A phenylalanine sits in a loop of 50S ribosomal protein L13, with a histidine just before it and a glutamate two places after. This protein is the target, and the binder is a helical minibinder of 90 residues. All the structures and binding outcomes here come from computation, and none has been measured.

Target sequence: MTIIKTHTGTVITKDGPQVKKLHQTVRMWVVGKNEFYHKGTGRRHFAENTRRRLLLDTIKPIGVKHV

Starting binder: FAFLKAIFDSPSSMDNVKLIERGVKIHAKMYRNSPEFRRFVARKVSQTYEHIEALKELLNMAKSKKDKKDAKKNLRKARKVLRLLKKVLH

Backbone model:
Amino acid sequence: MTIIKTHTGTVITKDGPQVKKLHQTVRMWVVGKNEFYHKGTGRRHFAENTRRRLLLDTIKPIGVKHV
Amino acid sequence: FAFLKAIFDSPSSMDNVKLIERGVKIHAKMYRNSPEFRRFVARKVSQTYEHIEALKELLNMAKSKKDKKDAKKNLRKARKVLRLLKKVLH
């Protein structure tokens, strides 16, 4: 799925922090088609026991690079 | 019902509705009247509803024909999962 990313954020994984490009819906930050994080908690949607967590305090808008 | 929990802990499982359907049907036969199981299913109903709303937004944001098709496909899958889960609670 190719959707314009509007933000970056850091996801804590088992392999350490990783910066991801995000876009958003009303309730979620979306990294990919199966990687959704709740806006209120940063916990991964559905996969509640995963080690992945989006650090909400790291989320920043992307400056649009105009071509 | 640990296996069903593991299915939902893998977000890629939403791409395999048949796996979800099989897991739900097997566990419902064994645990339908368990309050703990019913609370779990109710939580997943709520999460699936939120997922459907997010997919609707992704469909509206999709600009290419391929992305629209993918979002519609994922919506159909999520709606089927929602129906399966709601049947357990009914």
């Amino acid at each position: 799925m190719t959707i314009i990313k509007t933000h970056t954020g850091t996801v804590i994984t088992k392999d350490g922090p990783q910066v991801k490009k995000l876009h958003q819906t009303v309730r979620m930050w979306v990294v990919g088609k199966n990687e959704f994080y709740h806006k209120g908690t940063g916990r991964r949607h559905f996969a509640e026991n995963t080690r992945r967590r989006l650090l909400l305090d790291t989320i920043k808008p992307i400056g649009v690079k105009h071509v | 019902f640990a296996f069903l929990k593991a299915i939902f802990d893998s977000p890629s499982s939403m791409d395999n509705v048949k796996l979800i359907e099989r897991g739900v049907k097997i566990h419902a036969k064994m645990y339908r009247n368990s309050p703990e199981f019913r609370r779990f299913v109710a939580r997943k109903v709520s999460q699936t509803y939120e997922h459907i709303e997010a997919l609707k937004e992704l469909l509206n944001m999709a600009k290419s024909k391929k992305d629209k098709k993918d979002a519609k496909k994922n919506l159909r899958k999520a709606r089927k999962v929602l129906r399966l889960l709601k049947k357990v609670l009914h």

The starting binder is the first baseline, and the model cannot place it on the target with confidence. Edits always refer to the binder.

## Mutant 1

Following D9I+Q47Y, the complex shows impaired predicted binding. Binder helix 1 trades an acid for a branched hydrocarbon, and helix 3 trades an amide for an aromatic ring. Neither version has a reliable pose, so contacts cannot explain the drop. The baseline stays.

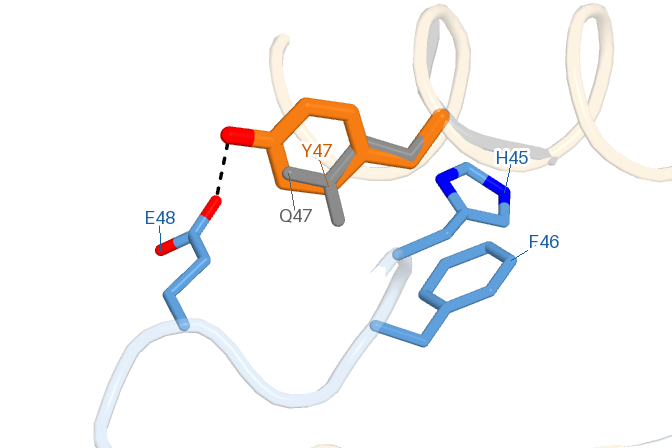
Q47Y near target His45, Phe46 and Glu48, with the old side chain gray, the new one orange and target residues blue. These views use one predicted model apiece and draw its polar contacts as dashes; a bond that most other predictions lack is treated as absent in the text.

## Mutant 2

Should M14A+Q47S be made, recognition of the target is expected to deteriorate. Both edits shorten a side chain, one in the loop after helix 1 and one in helix 3. The binder's placement remains uncertain, and I keep neither.

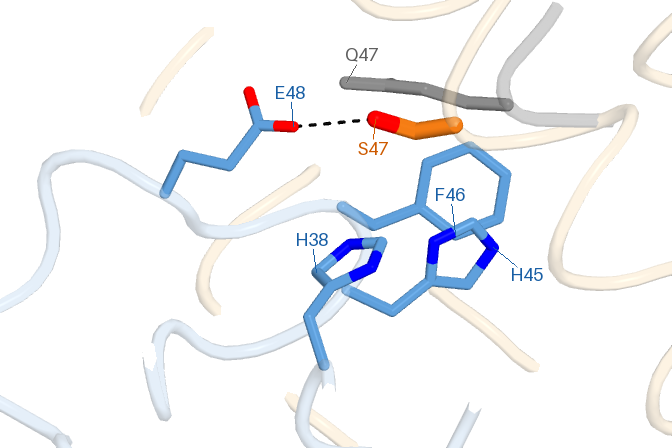
Q47S with target His38, His45, Phe46 and Glu48.

## Mutant 3

The P11N+Q47V+K63V variant is set against the baseline, and its computed binding is inferior. One loop loses a rigid proline, another loses a positive charge, and helix 3 gains a valine, which generally suits helices poorly. No trustworthy interface emerges to show which matters, and the baseline stands.

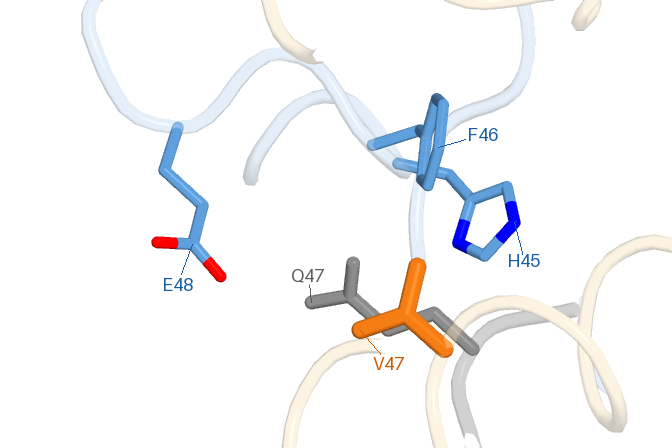
Q47V with target His45, Phe46 and Glu48.

## Mutant 4

I'd call F8T+P11W+Q47I+E57M a predicted loser for binding the target. Helix 1 gives up an aromatic ring, the following loop gains one, and two polar positions in helix 3 turn hydrophobic. The added nonpolar surface brings no settled pose, and the set is dropped.

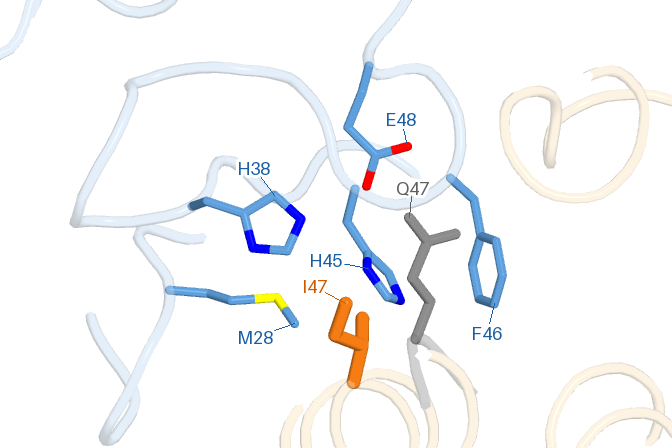
Q47I with target Met28, His38, His45, Phe46 and Glu48.

## Mutant 5

With D9L+S12N+Q47Y in place, the binder appears in the model to underperform the baseline. Tyrosine returns to position 47, now with leucine in helix 1 and asparagine in the next loop. There is still no dependable placement to interpret, so the starting binder remains the baseline.

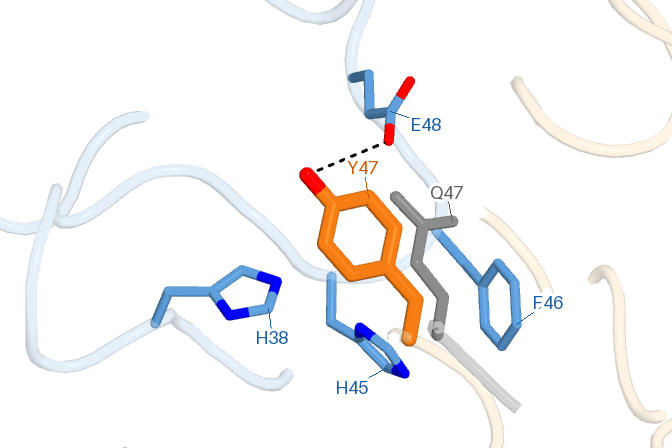
Q47Y with target His38, His45, Phe46 and Glu48.

## Mutant 6

Carrying Q47E+E50L, the design is predicted to be a stronger binder than the baseline. A defined pose appears, with helix 3 against the target's phenylalanine loop. Binder Glu47 lies against target His45 and Phe46 and makes a backbone hydrogen bond with His45, while binder Leu50 also leans on His45.

The pair effectively moves a negative charge one turn along the helix. This is no simple charge match, since Glu47 ends up near the target's similarly charged Glu48. Either edit could be responsible, and both enter the baseline.

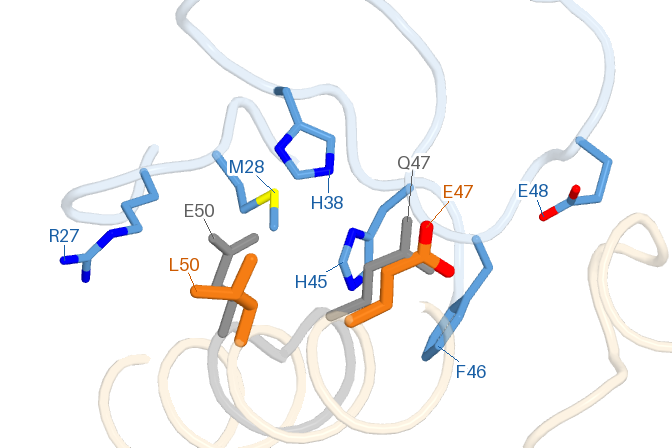
Q47E+E50L with target Arg27, Met28, His38, His45, Phe46 and Glu48.

## Mutant 7

Following A62E+D67Q, the complex shows improved binding in the prediction. Both positions lie by the target's N-terminus. In the loop after helix 3, binder Ala62 makes no lasting contact, whereas the longer Glu62 reaches target Ile3.

In helix 4, binder Asp67 touches target Met1 and hydrogen-bonds to Thr2. Its replacement, Gln67, rests against both and hydrogen-bonds to the Met1 backbone instead. Longer polar side chains may cover this end of the chain better. Both edits are carried forward.

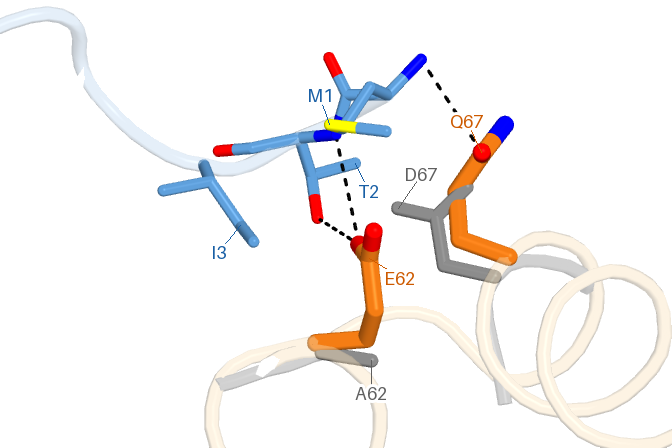
A62E+D67Q with target Met1, Thr2 and Ile3.

## Mutant 8

Should M14S+E57I+L58F+E62N be made, predicted recognition of the target will deteriorate sharply. The model can no longer place the binder reliably.

All four edits alter baseline contacts. Binder Met14 touches target Phe46, and Glu62 touches Ile3. In helix 3, Leu58 fits against target Ile3, Thr25 and Phe36, while Glu57 lies along Thr25 and Val26 and hydrogen-bonds to the Val26 backbone. An isoleucine side chain cannot make that bond, and serine offers Phe46 little surface. The blame cannot be divided, and nothing is kept.

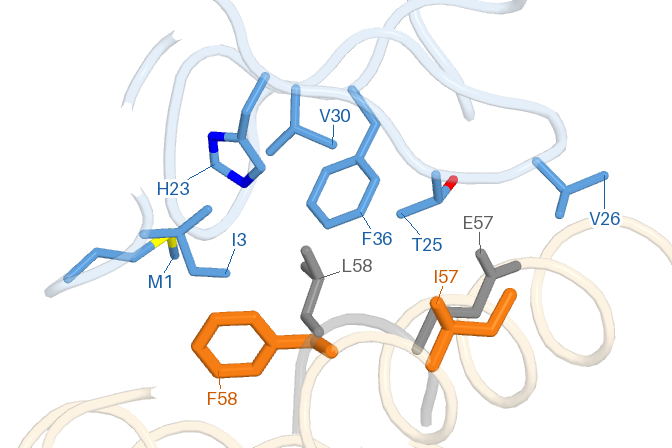
L58F+E57I, laid onto the baseline's pose, with target Ile3, Thr25, Val26 and Phe36.

## Mutant 9

The F8W+F40L variant is set against the baseline, and its modelled binding is far inferior. In the baseline, Phe8 of helix 1 meets target Phe46, and Phe40 of helix 3 meets target Glu48. With one side chain enlarged and the other reduced, the pose becomes uncertain. Both replacements are still hydrophobic, so I suspect a problem of fit in this particular background. The baseline holds.

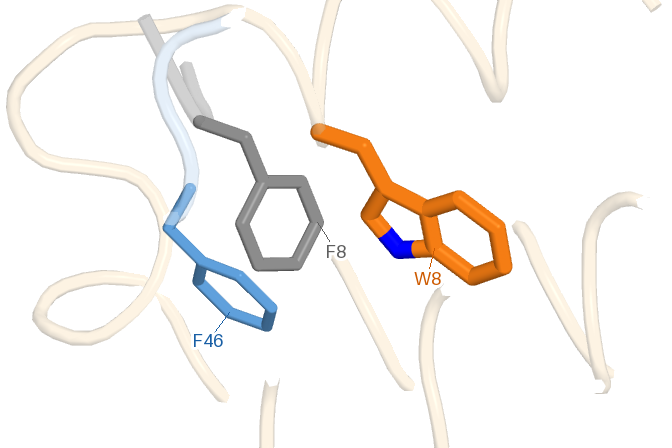
F8W with target Phe46.

## Mutant 10

I'd call F8Y+F40H a heavy predicted loser for binding the target. A pose survives, but binder Tyr8 only grazes target Phe46, and His40 lacks the contact that Phe40 makes with Glu48. Binder Asp9 also loses its hold on target Glu48, including a hydrogen bond, and Pro11 loses its backbone bond to Asn34.

New contacts form between binder Pro11 and target Thr50, Leu50 and Arg27, and His51 and His45, but evidently do not compensate. The more polar rings may sit poorly around the Phe46 loop. Both are discarded.

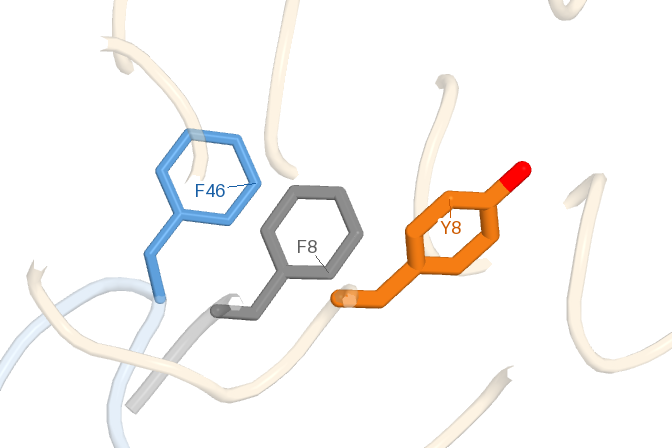
F8Y with target Phe46.

## Mutant 11

With F8W+F40L+L75I in place, the binder is predicted to underperform the baseline by a wide margin. This is mutant 9 plus an edit in helix 4, where Leu75 has no regular contact with the target. The pose again becomes unreliable, so Ile75 does not rescue the pair here. The baseline is unchanged.

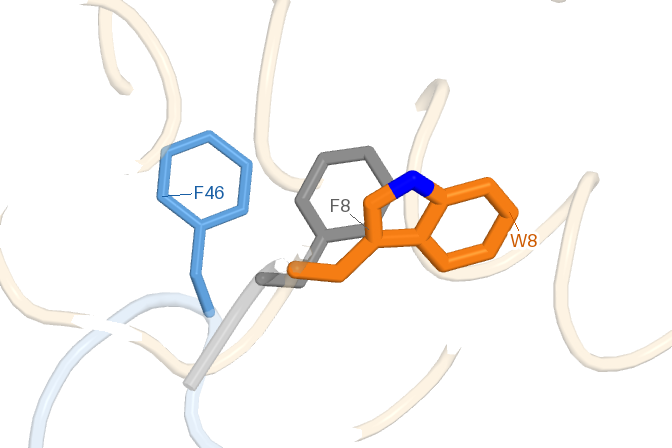
F8W, laid onto the baseline's pose, with target Phe46.

## Mutant 12

Carrying L58W+E62R, the design is probably a much weaker binder than the baseline, according to the model. Binder Trp58 keeps leucine's contact with target Ile3, but gives up Thr25 and Phe36 and touches Lys33 instead. Arg62 reverses the glutamate's charge and loses its contact with Ile3. Binder Leu50 gains target Arg27, which is not enough.

Both aromatic replacements at position 58 belong to much poorer mutants, suggesting a space sized for leucine. Both also come with the loss of Glu62, however, so that reading is tentative. Neither edit is retained.

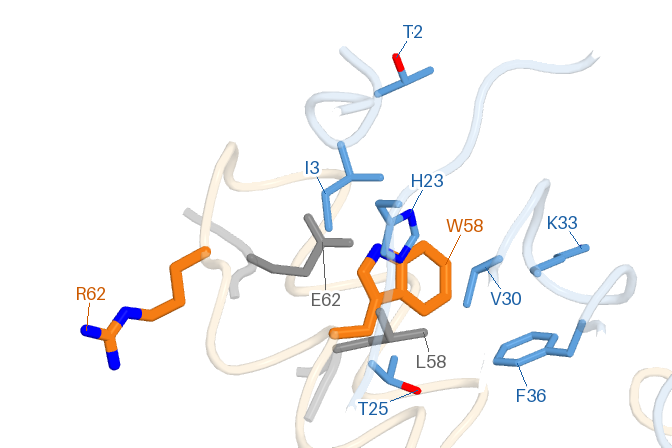
L58W+E62R with target Ile3, Thr25, Lys33 and Phe36.

## Mutant 13

Following K5L+L50D, the complex shows essentially unchanged predicted binding. In helix 1, Leu5 rests against target Glu48 as Lys5 does, so the positive charge seems dispensable, although binder Asp9 no longer presses against that residue.

In this comparison, binder Leu50 only brushes target Arg27, Met28, His38 and His45, and Asp50 brushes just Met28 and His45. Such loose contact may be why an acid is tolerated. With no gain, the baseline stays.

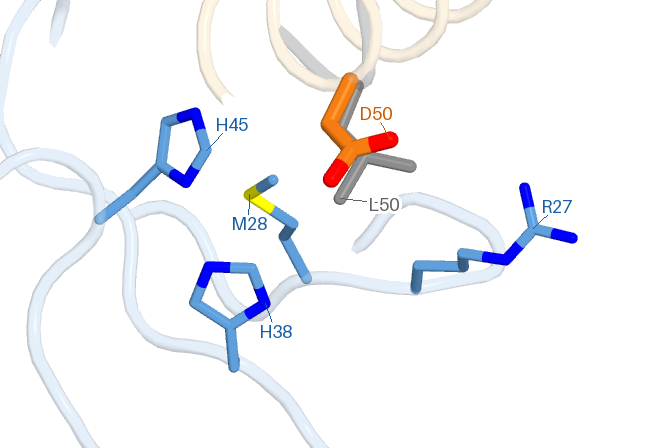
L50D with target Arg27, Met28, His38 and His45.

## Mutant 14

Should P11K+A54D+M61Q be made, recognition of the target is expected to deteriorate severely. The binder loses its defined position. In the baseline, the Pro11 backbone hydrogen-bonds to target Asn34, while Ala54 and Met61 of helix 3 lie against target Phe36 and Ile3, respectively.

An aspartate pressed against a phenyl ring would shed water without finding a polar partner, which makes A54D a plausible culprit. Glutamine also suits Ile3 less well than methionine, and lysine loosens the loop. None is tested alone, and all are dropped.

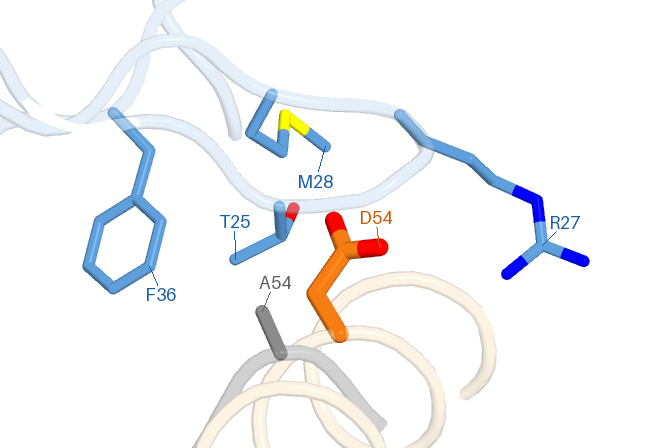
A54D with target Thr25, Arg27, Met28 and Phe36.

## Mutant 15

The M14I+H27E+L75I variant is set against the baseline, and its predicted binding is superior. Binder Ile14 preserves methionine's contact with target Phe46 using a branched, less flexible side chain. Nearby, the backbone hydrogen bond to target Asn34 passes from binder Pro11 to Ser12.

Position 27 in helix 2 and position 75 in helix 4 have no persistent target contact before or after. A firmer loop at Phe46 could explain the gain, but so could effects within the binder's fold. All three edits join the baseline.

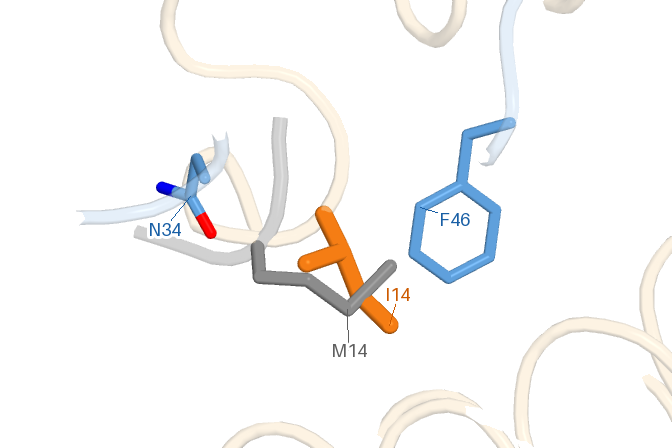
M14I with target Asn34 and Phe46.

## Mutant 16

I'd call F8W+F40L+L50Q+A71I a predicted winner for binding the target. Binder Trp8 now holds the contact with target Phe46, and Leu40 holds the one with Glu48. Gln50 trades leucine's contact with His45 for light touches on Met28, His38 and His45, and Ile71 in helix 4, like the alanine it replaces, makes no steady contact.

Binder Asp9 gains contact with target Asn49. Pro11 meets Arg44 and takes back the Asn34 bond from Ser12.

The same F8W+F40L pair fares very badly in mutants 9 and 11, so its effect depends on its surroundings. Relative to mutant 11, this binder also carries M14I, H27E, L50Q and A71I. Ile14 is a candidate helper because it shares Phe46 with Trp8, but no variant isolates it. All four edits are kept.

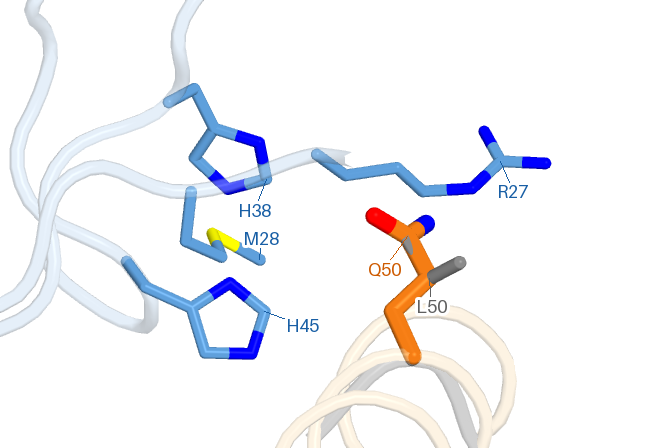
L50Q with target Arg27, Met28, His38 and His45.

## The resulting binder

Mutant 16 is the best design overall. It is predicted to bind far better than the starting binder, and its interface is modelled with confidence.

Final sequence: FAFLKAIWDSPSSIDNVKLIERGVKIEAKMYRNSPEFRRLVARKVSETYQHIEALKELLNMEKSKKQKKDIKKNIRKARKVLRLLKKVLH

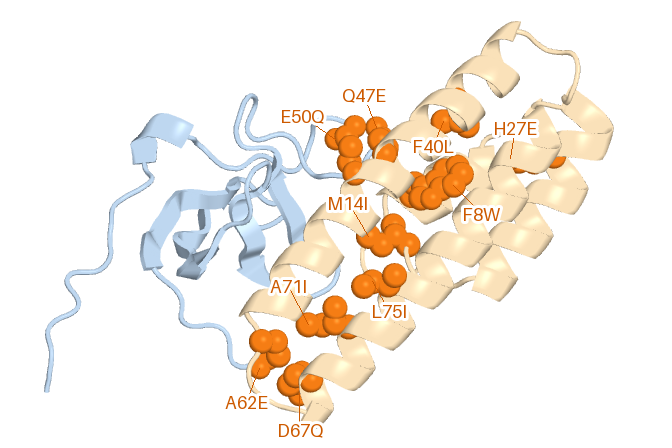
The whole final complex, with the target pale blue, the binder pale orange and side chains that differ from the start as orange spheres.

## What the target asks of a binder

The predictions favor enclosing target Phe46 with hydrophobic side chains at binder positions 8 and 14, while Glu47 and His51 lie against both Phe46 and His45. Phenylalanine serves at position 8, and tryptophan does so only in the final combination. Target Glu48 takes salt bridges from binder Arg43 and Lys44, with a nonpolar neighbor at position 40. Binder Asp9 hydrogen-bonds to the backbone of target Glu48 and Asn49.

Across target Phe36, Thr25 and Ile3, the favored designs keep a nonpolar stripe of small Ala54, medium-sized Leu58 and flexible Met61. Polar contacts surround it. Binder Glu57 bonds to the target's Val26 backbone, Glu53 pairs with Arg27, Asp15 pairs with Lys33, and the Pro11 backbone bonds to Asn34. At the target's N-terminus, long polar side chains are favored, with binder Glu62 bonding to Thr2 and Gln67 to Met1.

Binder positions 5 and 50 appear more forgiving. The predictions argue against polar rings at 8 and 40, aromatic bulk at 58, polar replacements at 54 and 61, and giving up the glutamates at 57 and 62. Each of these warnings comes from combined edits, and a pair that is disfavored in one background can be part of an improvement in another.